Interviewer: The target is a LuxR C-terminal-related transcriptional regulator from Kitasatospora: MPDGKNDHSLVDKAGAAMSMVYPNRIGLDEHQVKVLALLATGMTLSQAATVLKHSVQTVTYTVRRLVARFEIKGDRAQLIHEAYCAGVITPRAPLHAPPADITPRRREVLRMVASGQSYSAIAQCLQISVDSVLSHVEALRRDLGARSRVELVSAAWSHRLLGPGDGPWQPASSVWRPSATTTR

The starting nanobody, numbered sequentially along its chain, is: QVQLQESGGGLVQAGGSLRLSCAVSGSSFDLVYFGWYRQAPGKQREFVASISWSGSTYYRDSVKGRFTISRDNAKNTVYLQMNSLKPEDTAVYYCNAEDIFALIRGSEYGYWGQGTQVTVSS

Computed backbone of the complex, before any changes:
């Protein structure tokens, strides 16, 4: 039985339960963890470098190594989502009740953003226009008070709209969802 | 090492305004979130407003539209502008800051000021 093309990387792309089984992501050094924590606040690489008293080049190389270690495509929002999944950084406690009106479509868009999907890839997958994806993302940013894709992911974790069970995005008919009956 | 000092509290009539200040001393480069909390006698401390390093702001629903949090990085000061004050806003207001260790290891690495009294008379 082929495990599917995604099964070879199931361990590194699966949801939170799979991330908890792979502690090599937990073995990050202090510098790597500080970089992730600062970026999770929405800082640029330059801003994070200033806080850490390092060159931008040093922080840039740190991020490249983290992207390789998490085996992702380099999207910063995905990197931060994976860092939360691995327990390397802790979401801030929510300061208010979650927004009441996050539609199922917007939750799906949110999960795809956290998976590192481009807006055009989201549009193709959901069979909607790119303008519709942008509208959903703008509504999410407004509801969650986020100014960037990274801040959106962090706010979603704080409000429990994303969690360890929200692994790499897959279409609803995906072969690697054998026991999952609810998608977050 | 990090110290937070609130000022600007006082007695004000309902409908009035106050501006609270929180002066931050010590190493401020590691501080990534600032917030205001309040505590009325006999009640638990509650969140009022916060601002991130990137400028993103959050407010308790009951103060949204009346209160504004801001910061001045040059002065290392965080402000809470409070307009249209109500007797229900009467409380001791506390400034809070969180560093990157709070994001890694939990809130025990946060810092608190001593508080400033705000009293709104009807």
């Amino acid at each position: 039985m082929p495990d599917g093309k995604n099964d070879h990387s199931l361990v590194d792309k699966a949801g939170a339960a799979m991330s908890m089984v792979y502690p090599n992501r937990i073995g990050l050094d202090e510098h790597q963890v500080k970089v992730l924590a600062l970026l999770a606040t929405g800082m640029t690489l330059s801003q994070a470098a200033t806080v850490l008293k390092h060159s931008v080049q040093t922080v840039t190389y740190t991020v490249r190594r983290l992207v390789a270690r998490f085996e992702i495509k380099g999207d910063r929002a995905q990197l931060i989502h994976e860092a939360y999944c691995a327990g390397v950084i802790t979401p801030r406690a929510p300061l208010h009740a979650p927004p009441a009106d996050i539609t199922p479509r917007r939750r799906e868009v949110l999960r795809m953003v956290a998976s590192g999907q481009s807006y055009s890839a989201i549009a193709q997958c959901l069979q909607i226009s790119v303008d519709s994806v942008l509208s959903h993302v703008e509504a999410l940013r407004r509801d969650l008070g986020a100014r960037s894709r990274v801040e959106l992911v962090s706010a979603a974790w704080s409000h429990r709209l994303l969690g360890p069970g929200d692994g790499p995005w897959q279409p609803a008919s995906s072969v690697w969802r054998p026991s999952a009956t609810t998608t977050r | 090492q990090v110290q937070l000092q609130e000022s600007g509290g006082g007695l004000v009539q309902a409908g009035g305004s106050l501006r609270l200040s929180c002066a931050v001393s010590g190493s401020s480069f590691d501080l990534v979130y600032f917030g205001w909390y309040r505590q009325a006698p006999g009640k638990q401390r509650e969140f009022v407003a916060s601002i991130s390093w990137s400028g993103s702001t959050y407010y308790r629903d009951s103060v949204k539209g009346r209160f504004t949090i801001s910061r001045d990085n040059a002065k290392n000061t965080v402000y809470l502008q409070m307009n249209s004050l109500k007797p229900e806003d009467t409380a001791v207001y506390y400034c809070n800051a969180e560093d990157i260790f709070a994001l890694i290891r939990g809130s025990e690495y946060g810092y608190w000021g001593q508080g400033t009294q705000v009293t709104v008379s009807s």

Designer: All structures and binding effects here are computed rather than measured.

Interviewer: What does the first step, L103->F in the binder's CDR3, do?

Designer: Predicted binding is reduced, so the starting design remains the incumbent, our best so far. An aromatic ring replaces a branched aliphatic side chain, but neither design is placed reliably on the target, so contacts cannot explain the loss.

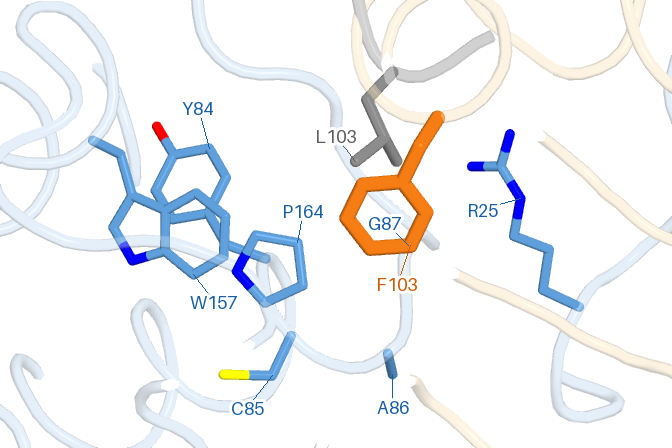
L103->F, with the old side chain gray, the new one orange, and target residues, including Y84 and W157, blue. Here and below, any dashes link polar atoms that lie close in one sampled model; the discussion ignores those that don't recur across predictions.

Interviewer: What about Y33->A in CDR1?

Designer: That swap is computed to be unfavorable. Alanine gives up both the ring and its hydroxyl, though without a dependable pose I cannot say what they touch.

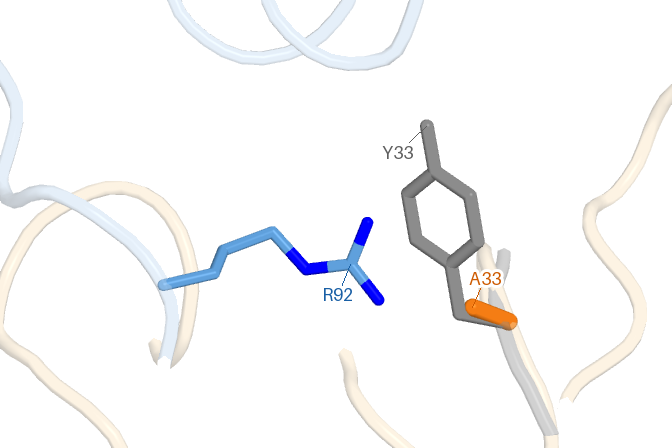
Y33->A, shown with target R92.

Interviewer: And Y33->D + S50->I, spanning CDR1 and CDR2?

Designer: The pair is predicted to be deleterious. It trades an aromatic for a negative charge and a small hydroxyl for a hydrophobic branch. The docking stays uncertain, and either swap could be responsible.

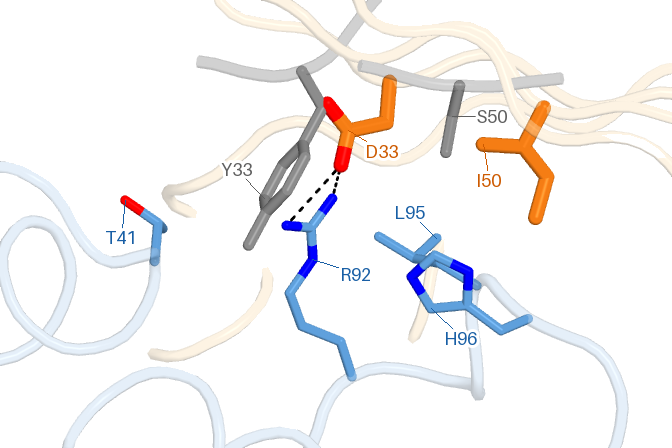
Y33->D + S50->I, with target T41, R92, L95 and H96.

Interviewer: How does S50->W + Y58->N fare, both in CDR2?

Designer: It is less likely to bind, by the model. One site gains considerable bulk while the other loses it, and there is no trustworthy interface to help separate their effects.

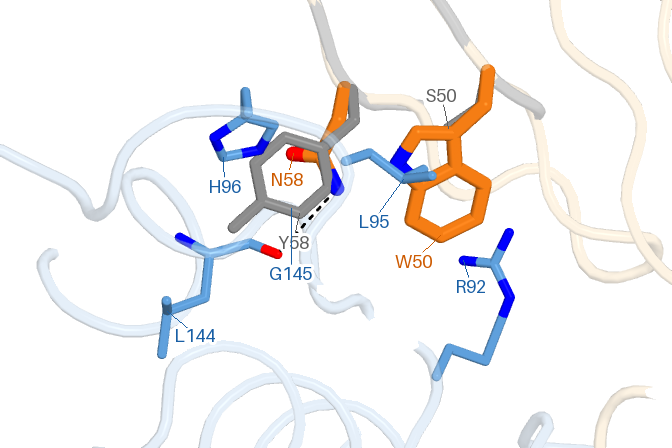
S50->W + Y58->N, with target residues including R92, L95 and G145.

Interviewer: Suppose G55->D in CDR2 accompanies L103->F?

Designer: Predicted binding is reduced. Replacing glycine restricts the backbone, but L103->F is already unfavorable alone, and the unsettled pose offers no grounds for blaming aspartate.

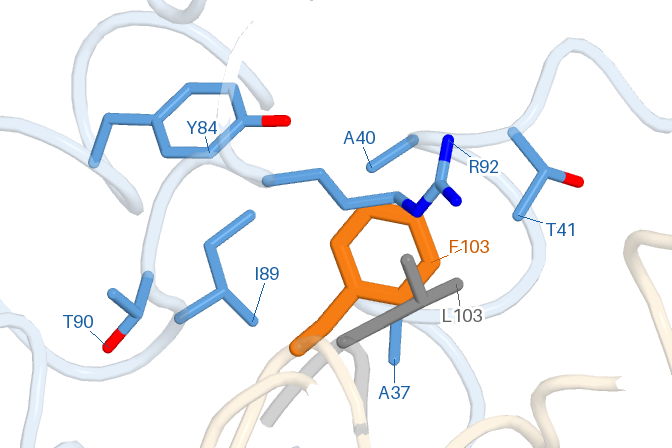
L103->F, with target residues including A37, T90 and R92.

Interviewer: What comes of W53->L + I104->Y, in CDR2 and CDR3?

Designer: This step is predicted to be damaging. CDR2 loses a broad ring and CDR3 gains one, but the model cannot place either with confidence.

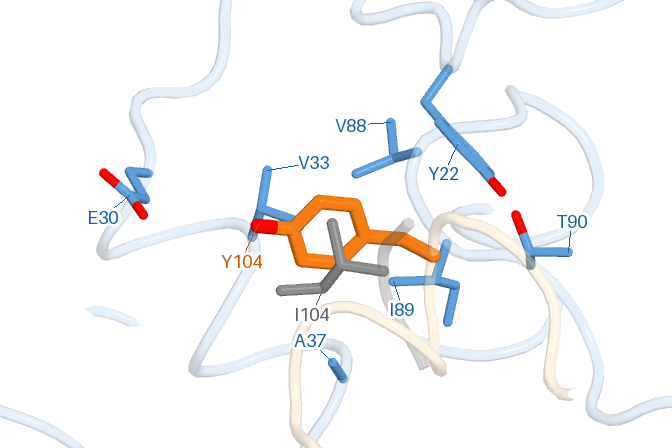
I104->Y, with target residues including E30, V33 and A37.

Interviewer: And F29->N + Y33->A, within CDR1?

Designer: The combination is computed to be unfavorable, like Y33->A alone. Removing two aromatics might alter the loop's shape or its binding surface, though no reliable contacts support either idea.

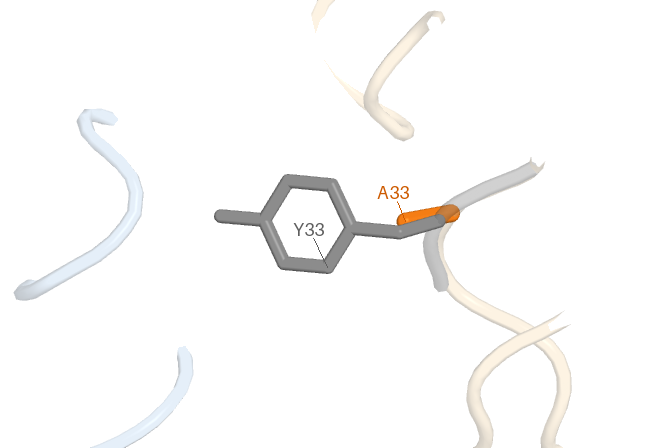
Y33->A, with no target residue near enough to draw.

Interviewer: What about Y59->H in CDR2 with I104->L in CDR3?

Designer: That design is less likely to bind, by the model. Histidine keeps a ring and leucine stays hydrophobic, yet the incumbent holds. With the placement still doubtful, the cause is unclear.

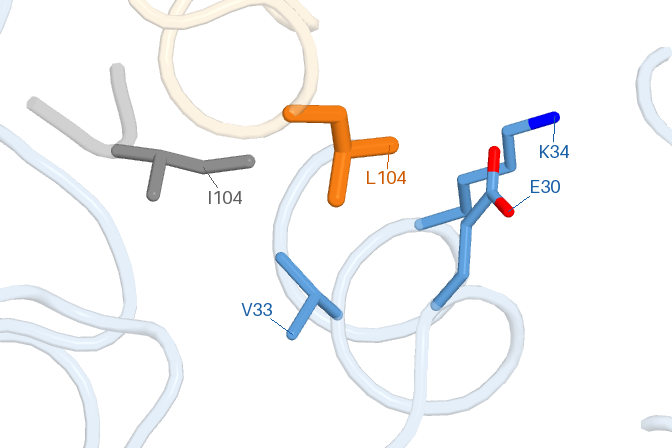
I104->L, with target E30, V33 and K34.

Interviewer: How about S56->Y + I100->T, in the same two loops?

Designer: Together they are predicted to be deleterious. Binder position 56 grows much larger and position 100 becomes more polar, but no convincing pose shows which matters.

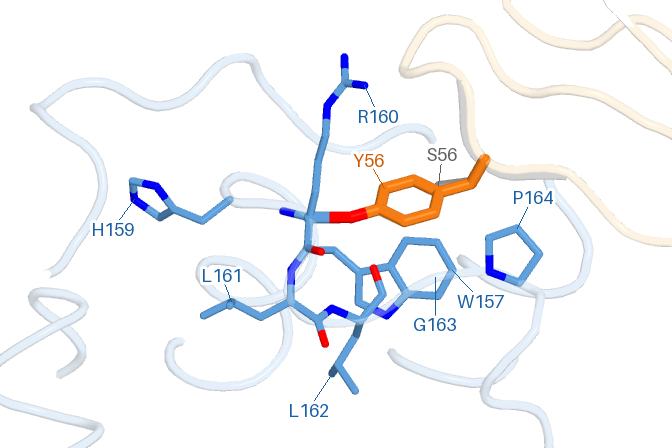
S56->Y, with target residues including W157, H159 and R160.

Interviewer: What does E98->W do in CDR3?

Designer: It reduces predicted binding. Losing the charge or accommodating the large indole could be costly; the complex is too uncertain to tell.

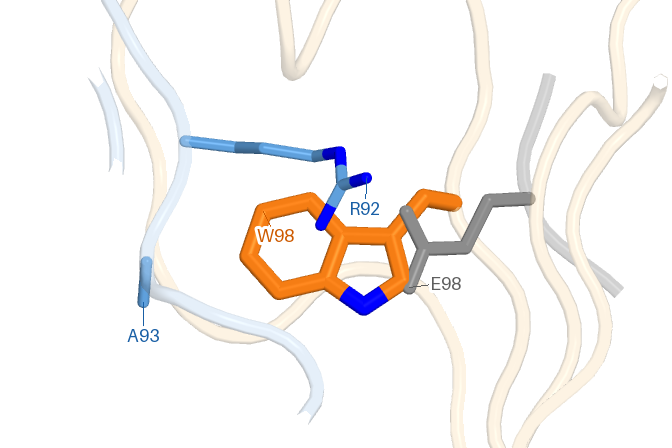
E98->W, with target R92 and A93.

Interviewer: And nearby I100->F?

Designer: That is predicted to be damaging. Both side chains are hydrophobic, so size or shape may matter, although I have no firm contacts to go on.

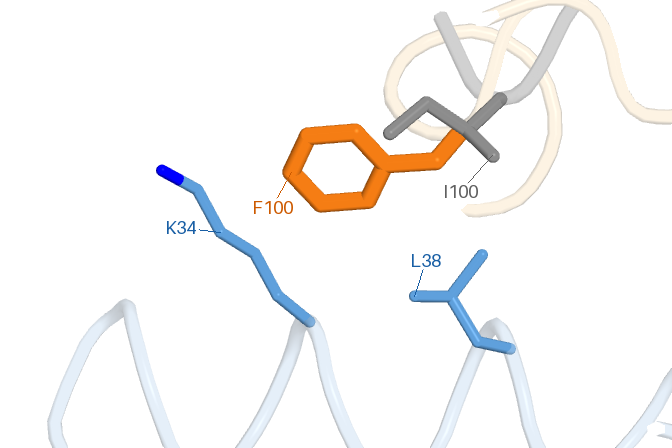
I100->F, with target K34 and L38.

Interviewer: What happens when S54->A in CDR2 joins I100->T?

Designer: The step is computed to be unfavorable, and the starting design is still the incumbent. Both pairs containing I100->T lose, but neither isolates it or yields a credible pose.

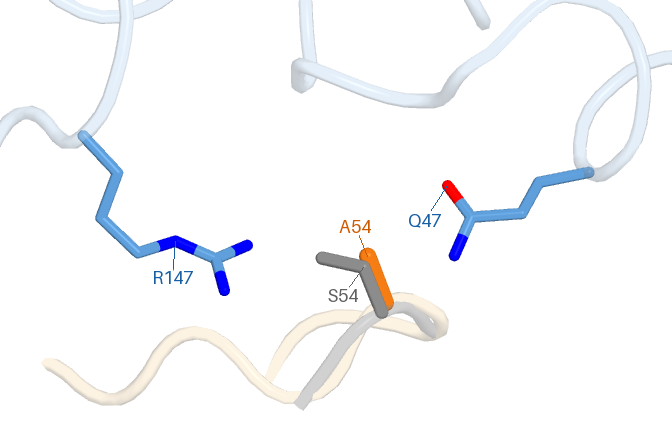
S54->A, with target Q47 and R147.

Interviewer: What about Y58->N + F101->Y, in CDR2 and CDR3?

Designer: Predicted binding is improved, and this becomes the incumbent. Where the start has no settled placement, binder N58 now rests against target L95. Binder Y101 lies along target K34 and hydrogen-bonds to both K34 and E30, in a target helix.

Tyrosine's hydroxyl allows bonds that phenylalanine cannot make, which is a plausible reason for the gain. Neither swap is tested alone, however, and Y58->N also appears in the losing pair with S50->W, so the credit belongs to the combination.

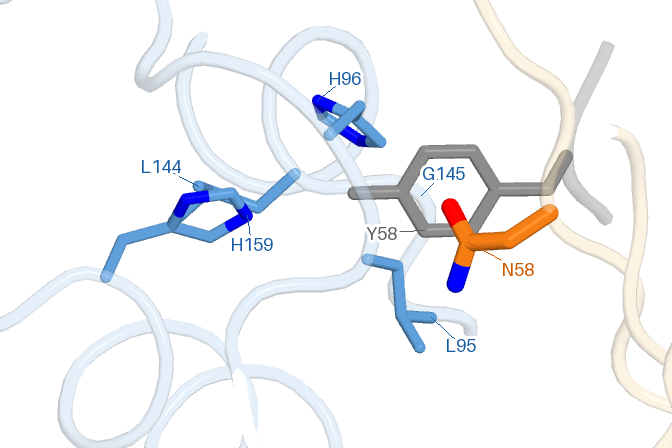
Y58->N, with target residues including L95, L144 and G145.

Interviewer: On that incumbent, what does D99->S in CDR3 do?

Designer: The design is far more likely to bind, by the model, and the swap is kept. Neither aspartate nor serine holds a steady contact with the target, but the pose shifts. Binder I104 settles against target K34 and A37. Meanwhile, binder I100 leaves target K34, binder L103 leaves target A37, and binder Y101 loses its hydrogen bond to target E30.

I infer an indirect effect: a smaller, uncharged residue may let CDR3 sit better against the helix. The bond to E30 appears dispensable in this arrangement.

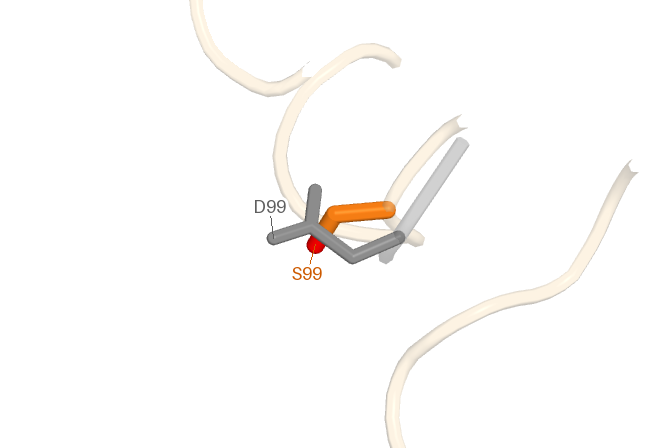
D99->S, with no target residue close enough to show.

Interviewer: How does D30->L + S56->T fare, in CDR1 and CDR2?

Designer: It is predicted to be beneficial, and both swaps carry forward. Binder D30 has no lasting target contact, whereas L30 meets target V51, a hydrophobic partner suited to leucine.

Binder S56 already leans on target R147 and hydrogen-bonds to target E151. Threonine keeps both interactions and also presses against E151, perhaps through its extra methyl group. Binder N58 additionally gains contact with target G145. Closer packing probably helps, but I cannot divide the credit between the swaps.

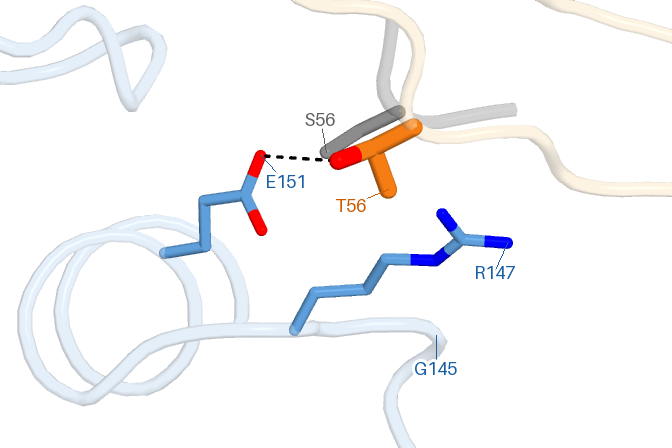
S56->T, with target G145, R147 and E151.

Interviewer: And Y109->F + Y111->F in CDR3?

Designer: Predicted binding is essentially unchanged, so the incumbent stays, with its tyrosines. Each only grazes target N6, and neither phenylalanine keeps a consistent target contact. The hydroxyls therefore seem to contribute little.

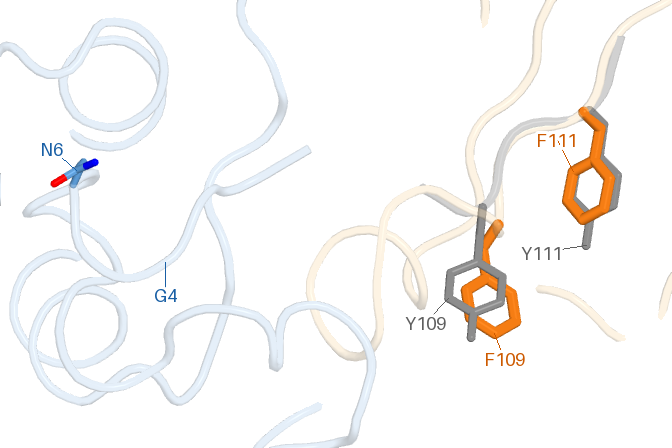
Y109->F + Y111->F, with target G4 and N6.

Interviewer: Which design is best overall?

Designer: The one carrying D30->L + S56->T + Y58->N + D99->S + F101->Y. Its predicted binding is greatly improved over the start, and its interface is modelled with confidence.

Its sequence is: QVQLQESGGGLVQAGGSLRLSCAVSGSSFLLVYFGWYRQAPGKQREFVASISWSGTTNYRDSVKGRFTISRDNAKNTVYLQMNSLKPEDTAVYYCNAESIYALIRGSEYGYWGQGTQVTVSS

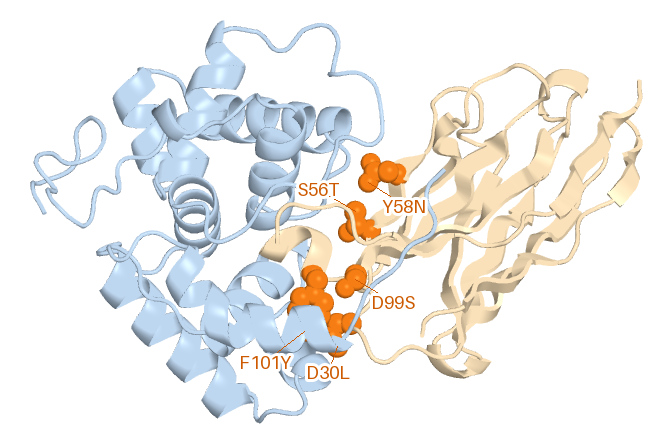
The whole final complex, with the target pale blue, the binder pale orange, and side chains that differ from the start as orange spheres.

Interviewer: What does this target want from a binder?

Designer: The predictions favor hydrophobic side chains against its helices, with polar partners alongside. In CDR3, binder I100 covers target A37 and L38, binder I104 covers target V33, K34 and A37, and binder Y101 offers target K34 both a ring and a hydrogen bond. Beside them, binder position 99 does much better as serine than as aspartate, despite making no steady contact. At another patch, binder W53 spreads across target M43, Q47 and V51, with binder L30 also reaching V51.

Target R92, in a loop, draws several partners: a salt bridge from the binder's acidic E98, a hydrogen bond from its small S50, and packing from its Y33 and L103. Binder L103 also forms a backbone-to-backbone hydrogen bond with target T90, while binder V32 and Y33 meet target T41.

Compact polar residues suit the remaining patch. Binder T56 hydrogen-bonds to target E151, and binder N58 to the backbone of target G145. N58 also joins the binder's framework F47 against target L95.

The predictions argue against cutting binder Y33 to alanine, replacing E98 with tryptophan, or putting phenylalanine at 100 or 103. Changes at binder S50, W53 and I104 lose only in pairs, so that evidence is weaker. All these losses arise before there is a reliable pose, so the final contacts suggest reasons without establishing them. On balance, the model favors keeping the acid opposite target R92, aliphatic side chains at binder 30, 100, 103 and 104, and aromatic ones at 33, 53 and 101.